# Mutations at the interface of an antibody Fv and an HPt domain

The starting design was an antibody Fv set against a largely helical face of an HPt domain-containing protein from an unclassified Sphingobium.

Target sequence: MTGVDVRLEQLRLRFLARCQADLVNIRNPSLPMEDLQKIAHRIAGMAGTVGLGTLGDAAFALDQEFRHGKEGHAAQRVLAERFADALEITLERHSPKA

Starting Fv: VH: QVQLQESGPGLVKPSETLSLTCTVSGGSISGDLTDWGWIRQPPGKGLEWIGSIDSDGNADYNPSLKSRVTISVDTSKNQFSLKMNSMTAADTAVYYCAREGLLEVEGPLIEVYFAFDYWGQGTLVTVSS VL: QSALTQPPSVSGAPGQRVAISCTGSSANIGPYGDLHWYQQLPRTAPKLLIYGESNRASGVPDRFSGSQSGTSASLVITGLQPEDEADYFCQSFDSNLEETVFGTGTKVTVL

Computed backbone of the complex, before any changes:
């Protein structure tokens, strides 16, 4: 492995560790929508860099709905559920060992 | 309570290789979310990150030092090590080993951070003929 | 030359407020980077003081506070005490260089 390949995997592992906390926060029914938007924005900006484009697409869709959506609440709930599901699947697929 | 202790020679001749070992106690060096780093400080000057390694042996290095630095880990001894070739007087410094660990913050959101939360005492390495 | 720049020194009398800046770029002070502060008392190893911009490490008095705005961060000490005389370093990860970077360091002198 090159030094670049090793560093990218470390960034990905640290990103996934933060995603574990994000999933707990997102599953909290009391999470303010402002905080959900912050989480989606952060993940949308980073997921592609670490090779998790499907998660990034879900995060981007939710982030864009928060920023530009006019019909909001039903679309936000659907996209939020899709984002949470994508995050959970990503963590299950890419979890380090127990 | 994790503790780190540097060991190795305090005096190195110019052009020779520095070899230091950090022994970890009070915790295991193994783990996917922990890095083990070497940082140095010339007398009266600032901190310079040399490099870090995880328990699988994946190392990352300061680009300015990379050509002459090797970091390794021995999980069976709970140790990690630094080799630095071609030492010069400019390499005279206190050398620290440190753990970059996971920190969680409880609040309205759960936040996760990675910081150098445990440091060794440091060992002075003098490069002199 | 470090990617994180700090003033070389600041000073204050006991009880006063001092502030230490850490100036960087979006690659190292931004929404994706962790910014931390370390205190180094004379002749000792550095010690984690503030992590994640504003969280105090265990045992750190509440007169120490951290904040971040844009590509700059600040460490503030209120109620300055003689034992606060030390060197202070910010630290982050630079996503462009893919390396850990320490700030240039600031010596706090208590007058």
């Amino acid at each position: 492995m090159t030094g670049v390949d090793v560093r990218l995997e470390q960034l990905r592992l640290r990103f996934l560790a933060r995603c574990q906390a994000d999933l707990v926060n997102i599953r909290n029914p009391s999470l303010p929508m402002e905080d959900l938007q912050k989480i989606a924005h952060r993940i949308a900006g980073m997921a592609g860099t670490v090779g998790l484009g499907t998660l990034g697409d879900a995060a981007f869709a939710l982030d864009q709905e928060f920023r530009h959506g006019k019909e909001g609440h039903a679309a936000q709930r659907v996209l939020a559920e899709r984002f949470a599901d994508a995050l959970e699947i990503t963590l299950e697929r890419h979890s380090p060992k127990a | 309570q994790v503790q780190l202790q540097e060991s190795g020679p305090g005096l190195v001749k110019p052009s020779e290789t520095l070899s230091l070992t950090c022994t970890v106690s009070g915790g295991s060096i193994s783990g996917d979310l922990t890095d083990w780093g070497w940082i140095r400080q010339p007398p009266g000057k600032g901190l310079e990150w040399i490099g870090s390694i995880d328990s699988d042996g994946n190392a990352d290095y300061n680009p300015s030092l990379k050509s002459r630095v090797t970091i390794s880990v021995d999980t069976s001894k709970n140790q990690f090590s630094l080799k630095m070739n071609s030492m010069t007087a400019a390499d005279t410094a206190v050398y620290y080993c440190a753990r970059e660990g996971l920190l969680e913050v409880e609040g309205p959101l759960i936040e996760v951070y990675f910081a150098f939360d445990y440091w060794g005492q440091g060992t002075l390495v003098t490069v002199s003929s | 030359q470090s990617a994180l720049t700090q003033p070389p020194s600041v000073s204050g009398a006991p009880g006063q407020r001092v502030a230490i800046s850490c100036t960087g770029s979006s690659a190292n002070i931004g929404p994706y980077g962790d910014l931390h502060w370390y205190q180094q008392l004379p002749r000792t190893a550095p010690k984690l003081l503030i992590y994640g911009e504003s969280n105090r490490a265990s045992g750190v008095p509440d007169r120490f506070s951290g904040s971040q705005s844009g590509t700059s961060a600040s460490l503030v000490i209120t109620g300055l005490q003689p034992e606060d005389e030390a060197d202070y370093f910010c630290q982050s990860f630079d996503s462009n260089l893919e390396e850990t970077v320490f700030g240039t360091g600031t010596k706090v002198t208590v007058l």

Binder residues are marked VH or VL and numbered sequentially along each chain, not by an antibody scheme. None of these binders was made or assayed, and all structures and binding effects are computed.

VH D35 and E100 formed salt bridges with target R14, against which VH F114 packed. VH D60 paired with target R7, and VL D34 with target R18. Around these charges, VH L33, N58, L109 and I110 and VL Y32 and F93 packed against the target. Each round was compared with the reference, the best design up to that point.

## 1. VL Y32M

Predicted affinity was retained with VL Y32M. The CDR-L1 tyrosine had lain against target R42, G45 and M46, whereas methionine reached only M46. Hydrophobic contact with M46 may have been all this position needed to supply. The reference was unchanged.

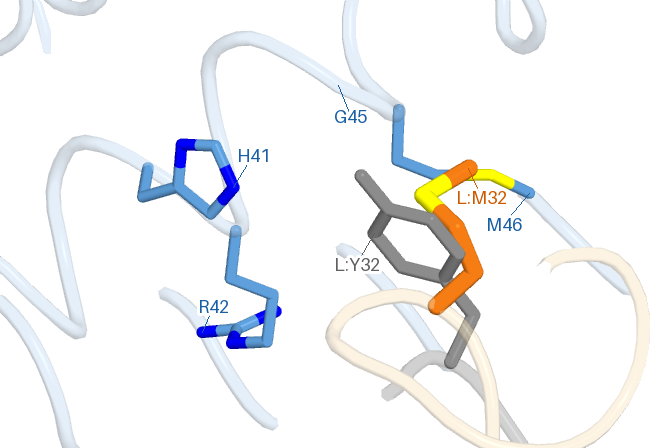
VL Y32M near target H41, R42, G45 and M46, with the old side chain in gray, the new one in orange and target residues in blue. These views use one predicted model apiece and draw its polar contacts as dashes; the text follows the consensus of the predictions, so the two can differ.

## 2. VH L33S

Compared with the reference, VH L33S showed a loss of predicted affinity. The CDR-H1 leucine had packed against target L13 and A17, and the variant could not be placed reliably. Serine was probably too small and polar to cover this hydrophobic patch. Leucine was kept.

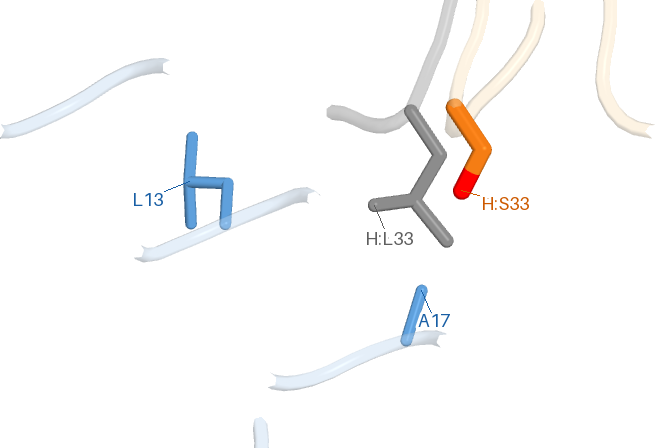
VH L33S beside target L13 and A17.

## 3. VH E100N

The VH E100N variant was predicted to bind worse. The CDR-H3 glutamate had formed a salt bridge with target R14, and with neutral asparagine the binding pose became uncertain. This suggested that the arginine needed a negative partner here, and the mutation was dropped.

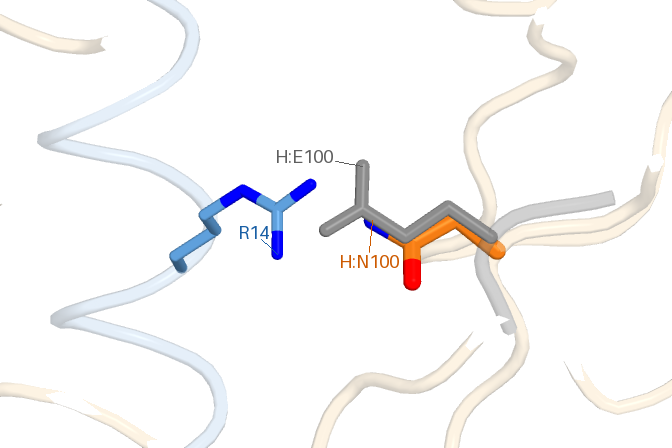
VH E100N beside target R14.

## 4. VH D54S + VL F93E

For predicted binding, VH D54S + VL F93E was severely detrimental. VH D54 in CDR-H2 had only grazed target Q10, while VL F93 in CDR-L3 had packed against target R7 and L11. No dependable pose emerged. A carboxylate beside L11 may have been costly, but the two mutations were not separated, and both were discarded.

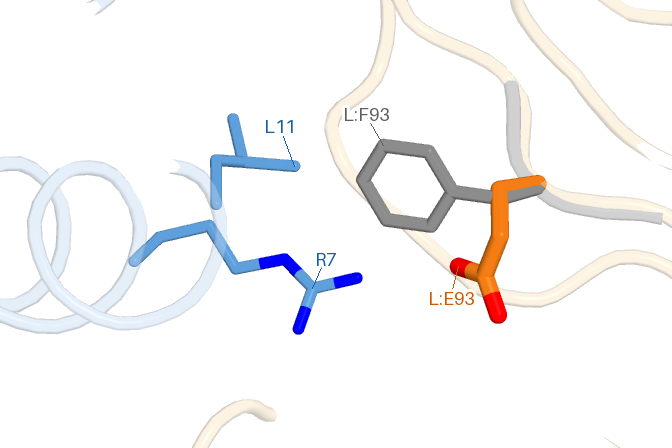
VL F93E near target R7 and L11, with the variant overlaid on the earlier design's pose.

## 5. VH F114W

Modelled affinity held steady with VH F114W. The CDR-H3 phenylalanine had rested on target R14, and tryptophan extended the contact to A17 and R18. The site evidently had room for a larger ring, but the added surface brought no clear benefit, so phenylalanine stayed.

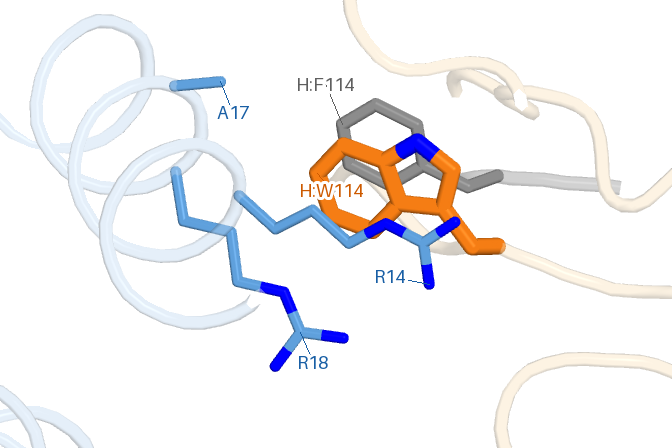
VH F114W against target R14, A17 and R18.

## 6. VH F114L

Relative to the reference, VH F114L showed a large loss of predicted affinity. Phenylalanine's packing against target R14 gave way to an unresolved pose. Since tryptophan had been tolerated, the position probably required a flat aromatic face against the arginine, which leucine could not offer. The mutation was rejected.

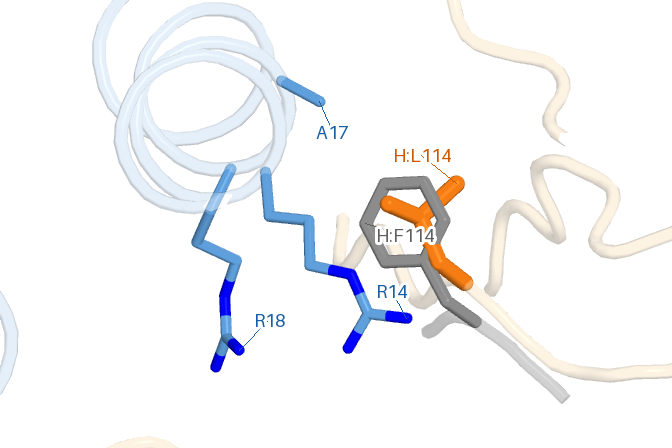
VH F114L near target R14, A17 and R18.

## 7. VL D34Q

The VL D34Q variant bound worse in the prediction. The CDR-L1 aspartate had been salt-bridged to target R18, and the glutamine variant had no well-defined placement. An amide can form hydrogen bonds but cannot balance an arginine's charge, which may explain the loss. Aspartate was retained.

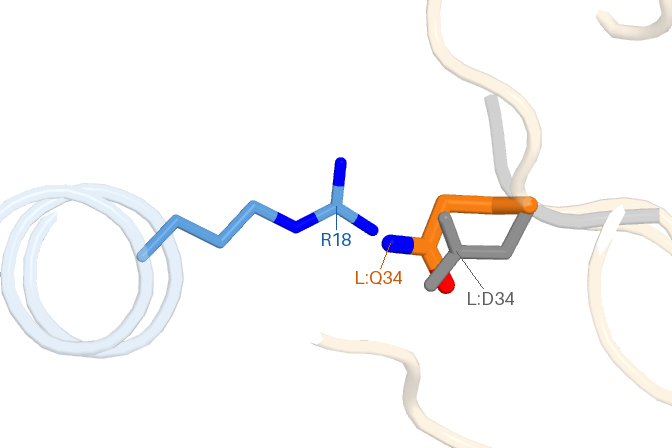
VL D34Q near target R18, with the variant overlaid on the earlier design's pose.

## 8. VH D32E + VL F93G

In terms of predicted binding, VH D32E + VL F93G was neutral. Neither acid at VH 32 in CDR-H1 made lasting contact with the target. Glycine gave up the packing of VL F93 on target R7 and L11, and VL Y32 lost target M46.

The ring thus appeared dispensable in this pairing, so its removal alone was unlikely to explain round 4. The reference stood.

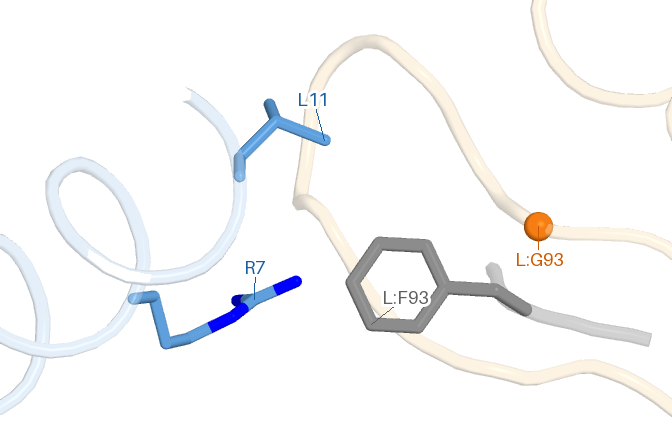
VL F93G near target R7 and L11.

## 9. VH D60N

Predicted affinity improved with VH D60N. The CDR-H2 aspartate had packed against target R7 and formed a salt bridge with it, whereas asparagine only brushed it. Elsewhere, VH L33 gained packing and a backbone hydrogen bond with target R14, and VL Y32 gained a backbone hydrogen bond to target R18. Packing was lost between VH L33 and target A17, VL Y32 and target G45, and VL F93 and target R7.

Releasing the salt bridge may have let the Fv settle more favorably around R14. This variant became the reference.

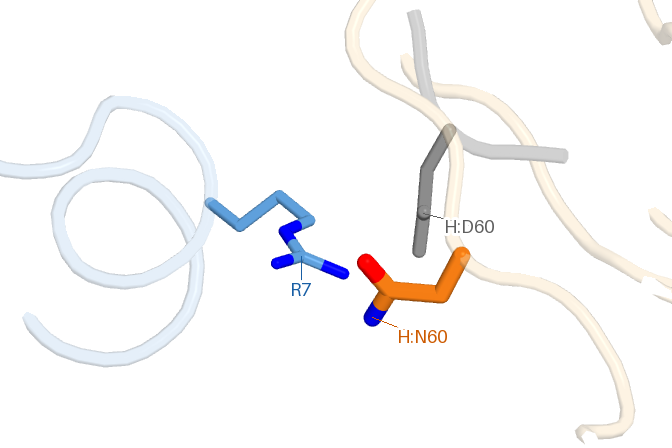
VH D60N beside target R7.

## 10. VH I110K

Against the new reference, VH I110K showed a steep fall in predicted affinity. The CDR-H3 isoleucine had packed on target A21 and V24, with a backbone hydrogen bond to N25. The lysine variant could not be positioned with confidence, plausibly because a flexible, charged side chain suited this nonpolar patch poorly. Isoleucine stayed.

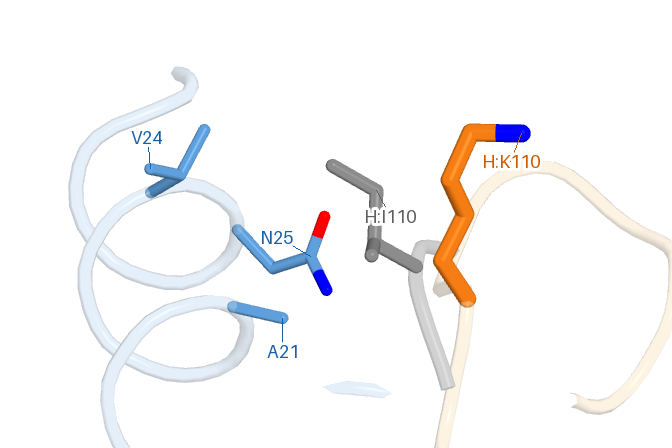
VH I110K near target A21, V24 and N25.

## 11. VH D35E

The VH D35E variant was predicted to bind about as well as the reference. The CDR-H1 aspartate had hydrogen-bonded to target Q10 and made both packing contact and a salt bridge with R14. Glutamate kept only the packing, and VL Y32 lost its packing on target R18 and R42. The contacts did not explain why these losses carried no clear cost. The mutation was not adopted in this round.

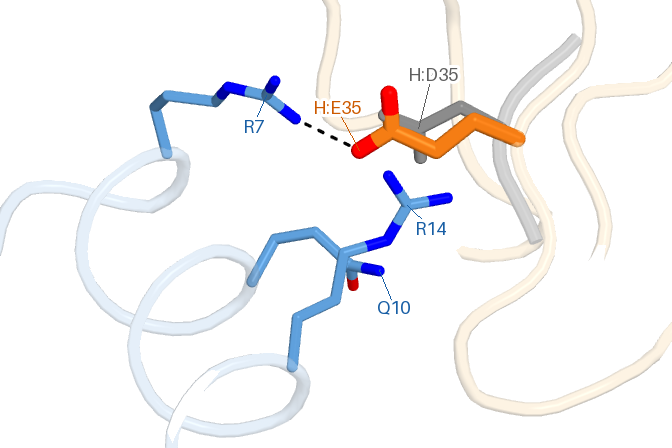
VH D35E among target R7, Q10 and R14.

## 12. VL E98L

For modelled binding, VL E98L was beneficial. The CDR-L3 glutamate had lain against target L11, whereas leucine packed on R7 and L8. VH D54 gained a hydrogen bond to target Q10, while VH D35 lost its own, and VH L33 lost its backbone bond to target R14.

Leucine probably suited the target's leucines and the aliphatic stem of R7 better than a carboxylate had. The mutation joined VH D60N in the reference.

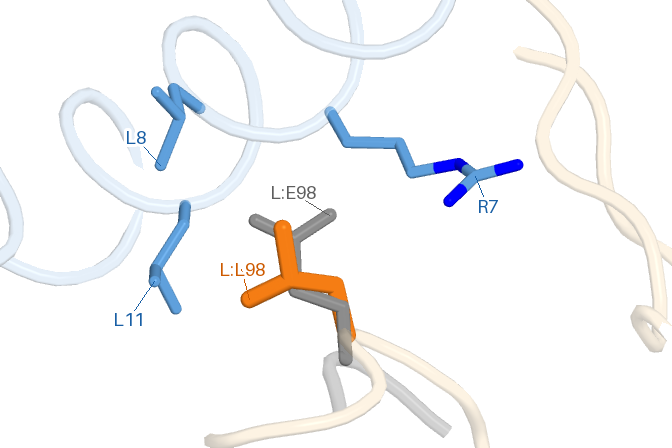
VL E98L against target R7, L8 and L11.

## 13. VL Y32I

Computed affinity was essentially unchanged by VL Y32I. Isoleucine preserved tyrosine's packing on target M46 and added a backbone hydrogen bond to R18, while VL L97 gained one to target R7. As in round 1, a nonaromatic hydrophobic residue seemed sufficient but no better, and tyrosine remained.

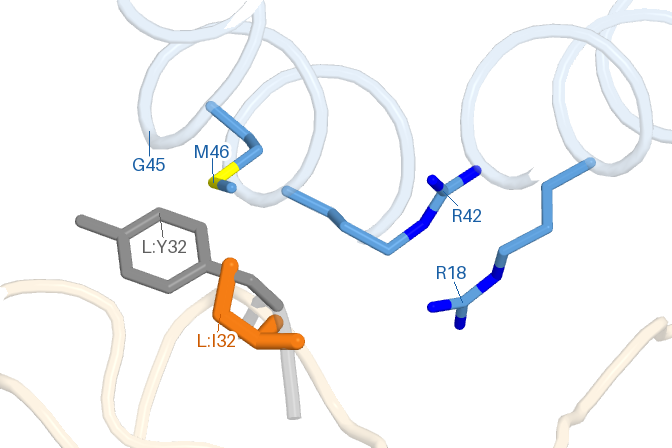
VL Y32I near target R18, R42, G45 and M46.

## 14. VH E100D + VH L102V

Compared with the reference, VH E100D + VH L102V showed a gain in predicted affinity. Aspartate kept the salt bridge to target R14 and added a backbone hydrogen bond to it. Neither residue at VH 102, also in CDR-H3, touched the target consistently. VH L33 recovered its backbone bond to R14, and the hydrogen bond to target Q10 passed from VH D54 back to VH D35.

The shorter acid may have drawn the loop closer while preserving the charge lost in round 3, although valine could have contributed through loop shape. Both mutations were carried forward.

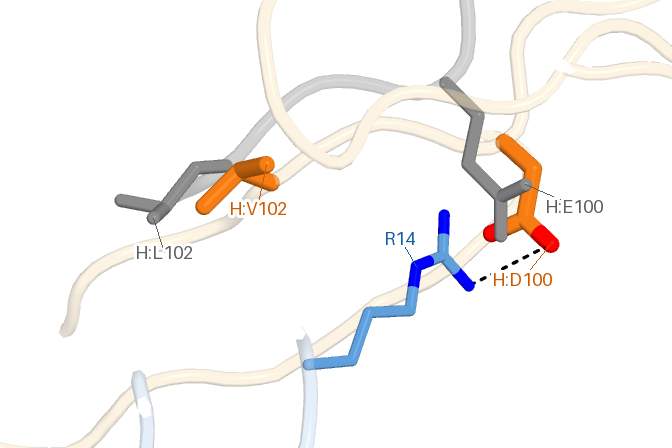
VH E100D + VH L102V, shown with target R14.

## 15. VH I110K

On the updated reference, the VH I110K variant was again predicted to bind far worse. Lysine made only glancing contact with target A21 and N25, losing isoleucine's packing on A21 and V24 and the backbone bond to N25. The repeat supported a need for hydrophobic packing here, and isoleucine was kept.

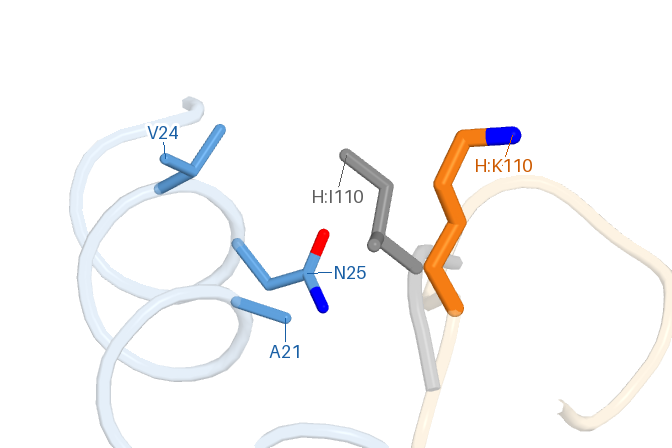
VH I110K on the updated reference, near target A21, V24 and N25.

## 16. VL P31R

As far as predicted binding went, VL P31R was neutral. The CDR-L1 proline had packed against target H41 and R42. Arginine instead hydrogen-bonded to the backbone of target G45, and VH D54 gained packing on target Q10. The new contacts may simply have offset the old, and the reference did not change.

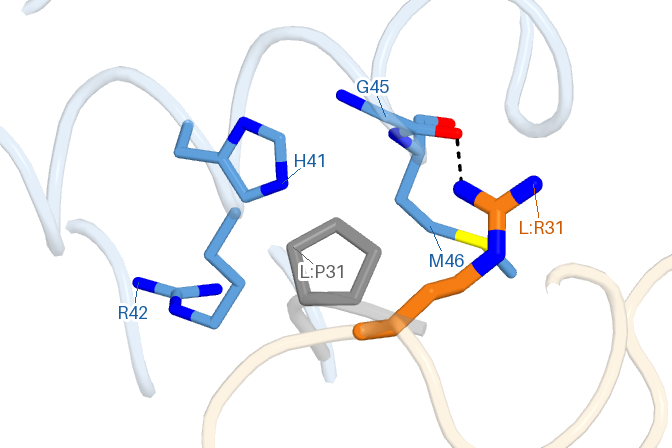
VL P31R near target H41, R42, G45 and M46.

## 17. VH D35E

Predicted affinity rose when VH D35E was tried on the current reference. Aspartate had a hydrogen bond to target Q10 and a salt bridge to R14. The longer glutamate formed its salt bridge with R7 instead and packed against R14. Target Q10 gained hydrogen bonds from VH D54, VH N60 and the backbone contact of VH N58.

The same mutation had been neutral in round 11, before VL E98L and VH E100D + VH L102V were present. Those changes may have brought R7 within reach or freed VH 35 from pairing with R14. The variant became the reference.

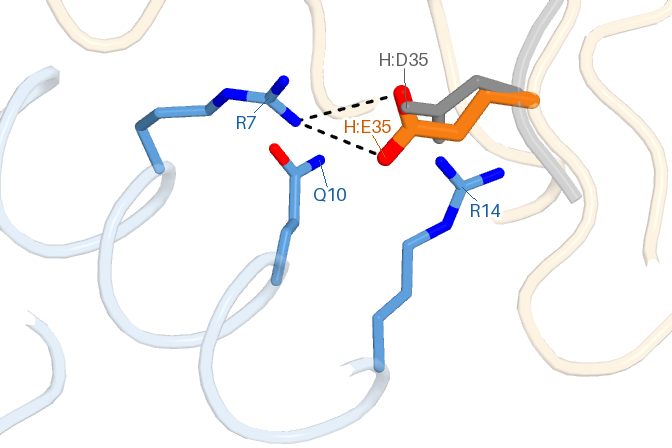
VH D35E on the later reference, among target R7, Q10 and R14.

## 18. VL P31L

Relative to the reference, VL P31L showed no appreciable change in predicted affinity. Proline now packed on target H41 and G45, and leucine kept only G45. VL Y32 gained a backbone hydrogen bond to target R18, while VL S95 lost contact with target M46. With arginine also tolerated, the position appeared permissive, and proline was retained.

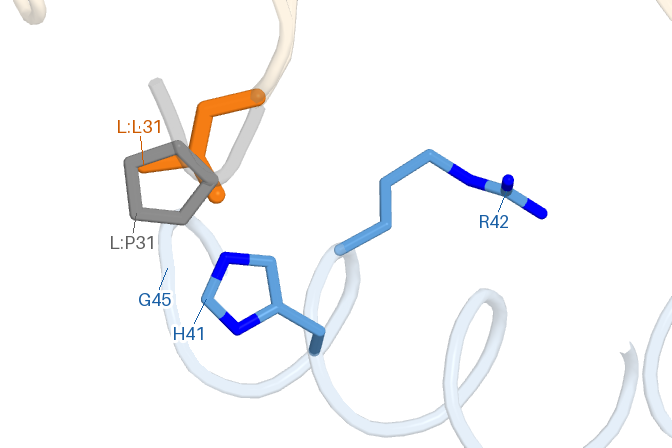
VL P31L near target H41, R42 and G45.

## The final design and what the target favors

The best design was that of round 17, carrying VH D35E + D60N + E100D + L102V and VL E98L. Its interface was modelled with confidence, and it was predicted to bind far better than the starting Fv.

Final Fv: VH: QVQLQESGPGLVKPSETLSLTCTVSGGSISGDLTEWGWIRQPPGKGLEWIGSIDSDGNANYNPSLKSRVTISVDTSKNQFSLKMNSMTAADTAVYYCARDGVLEVEGPLIEVYFAFDYWGQGTLVTVSS VL: QSALTQPPSVSGAPGQRVAISCTGSSANIGPYGDLHWYQQLPRTAPKLLIYGESNRASGVPDRFSGSQSGTSASLVITGLQPEDEADYFCQSFDSNLLETVFGTGTKVTVL

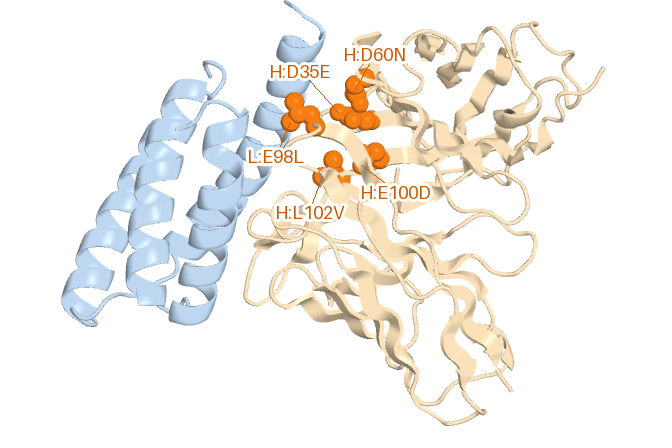
The whole final complex, with the target in pale blue, the binder in pale orange and the side chains that differ from the start as orange spheres.

The predictions favored an interface centered on target R14 and R18, with acids at VH 100 and VL 34 and an aromatic ring at VH 114. Hydrophobic side chains flanked this center: VH L33 on target L13, VH I110 on target A21 and V24, and VL L98 on target R7, L8 and L11. Neutral asparagine was preferred to aspartate at VH 60, and glutamate at VH 35 helped only in the later background, where it paired with target R7. VL 31 and VL 32 accepted the substitutions tried without gaining from them.

By the same predictions, a binder should avoid neutral amides at VH 100 or VL 34, leucine in place of the VH 114 ring, serine at VH 33 and the VH D54S + VL F93E combination. Lysine at VH 110 was strongly disfavored in both backgrounds tested.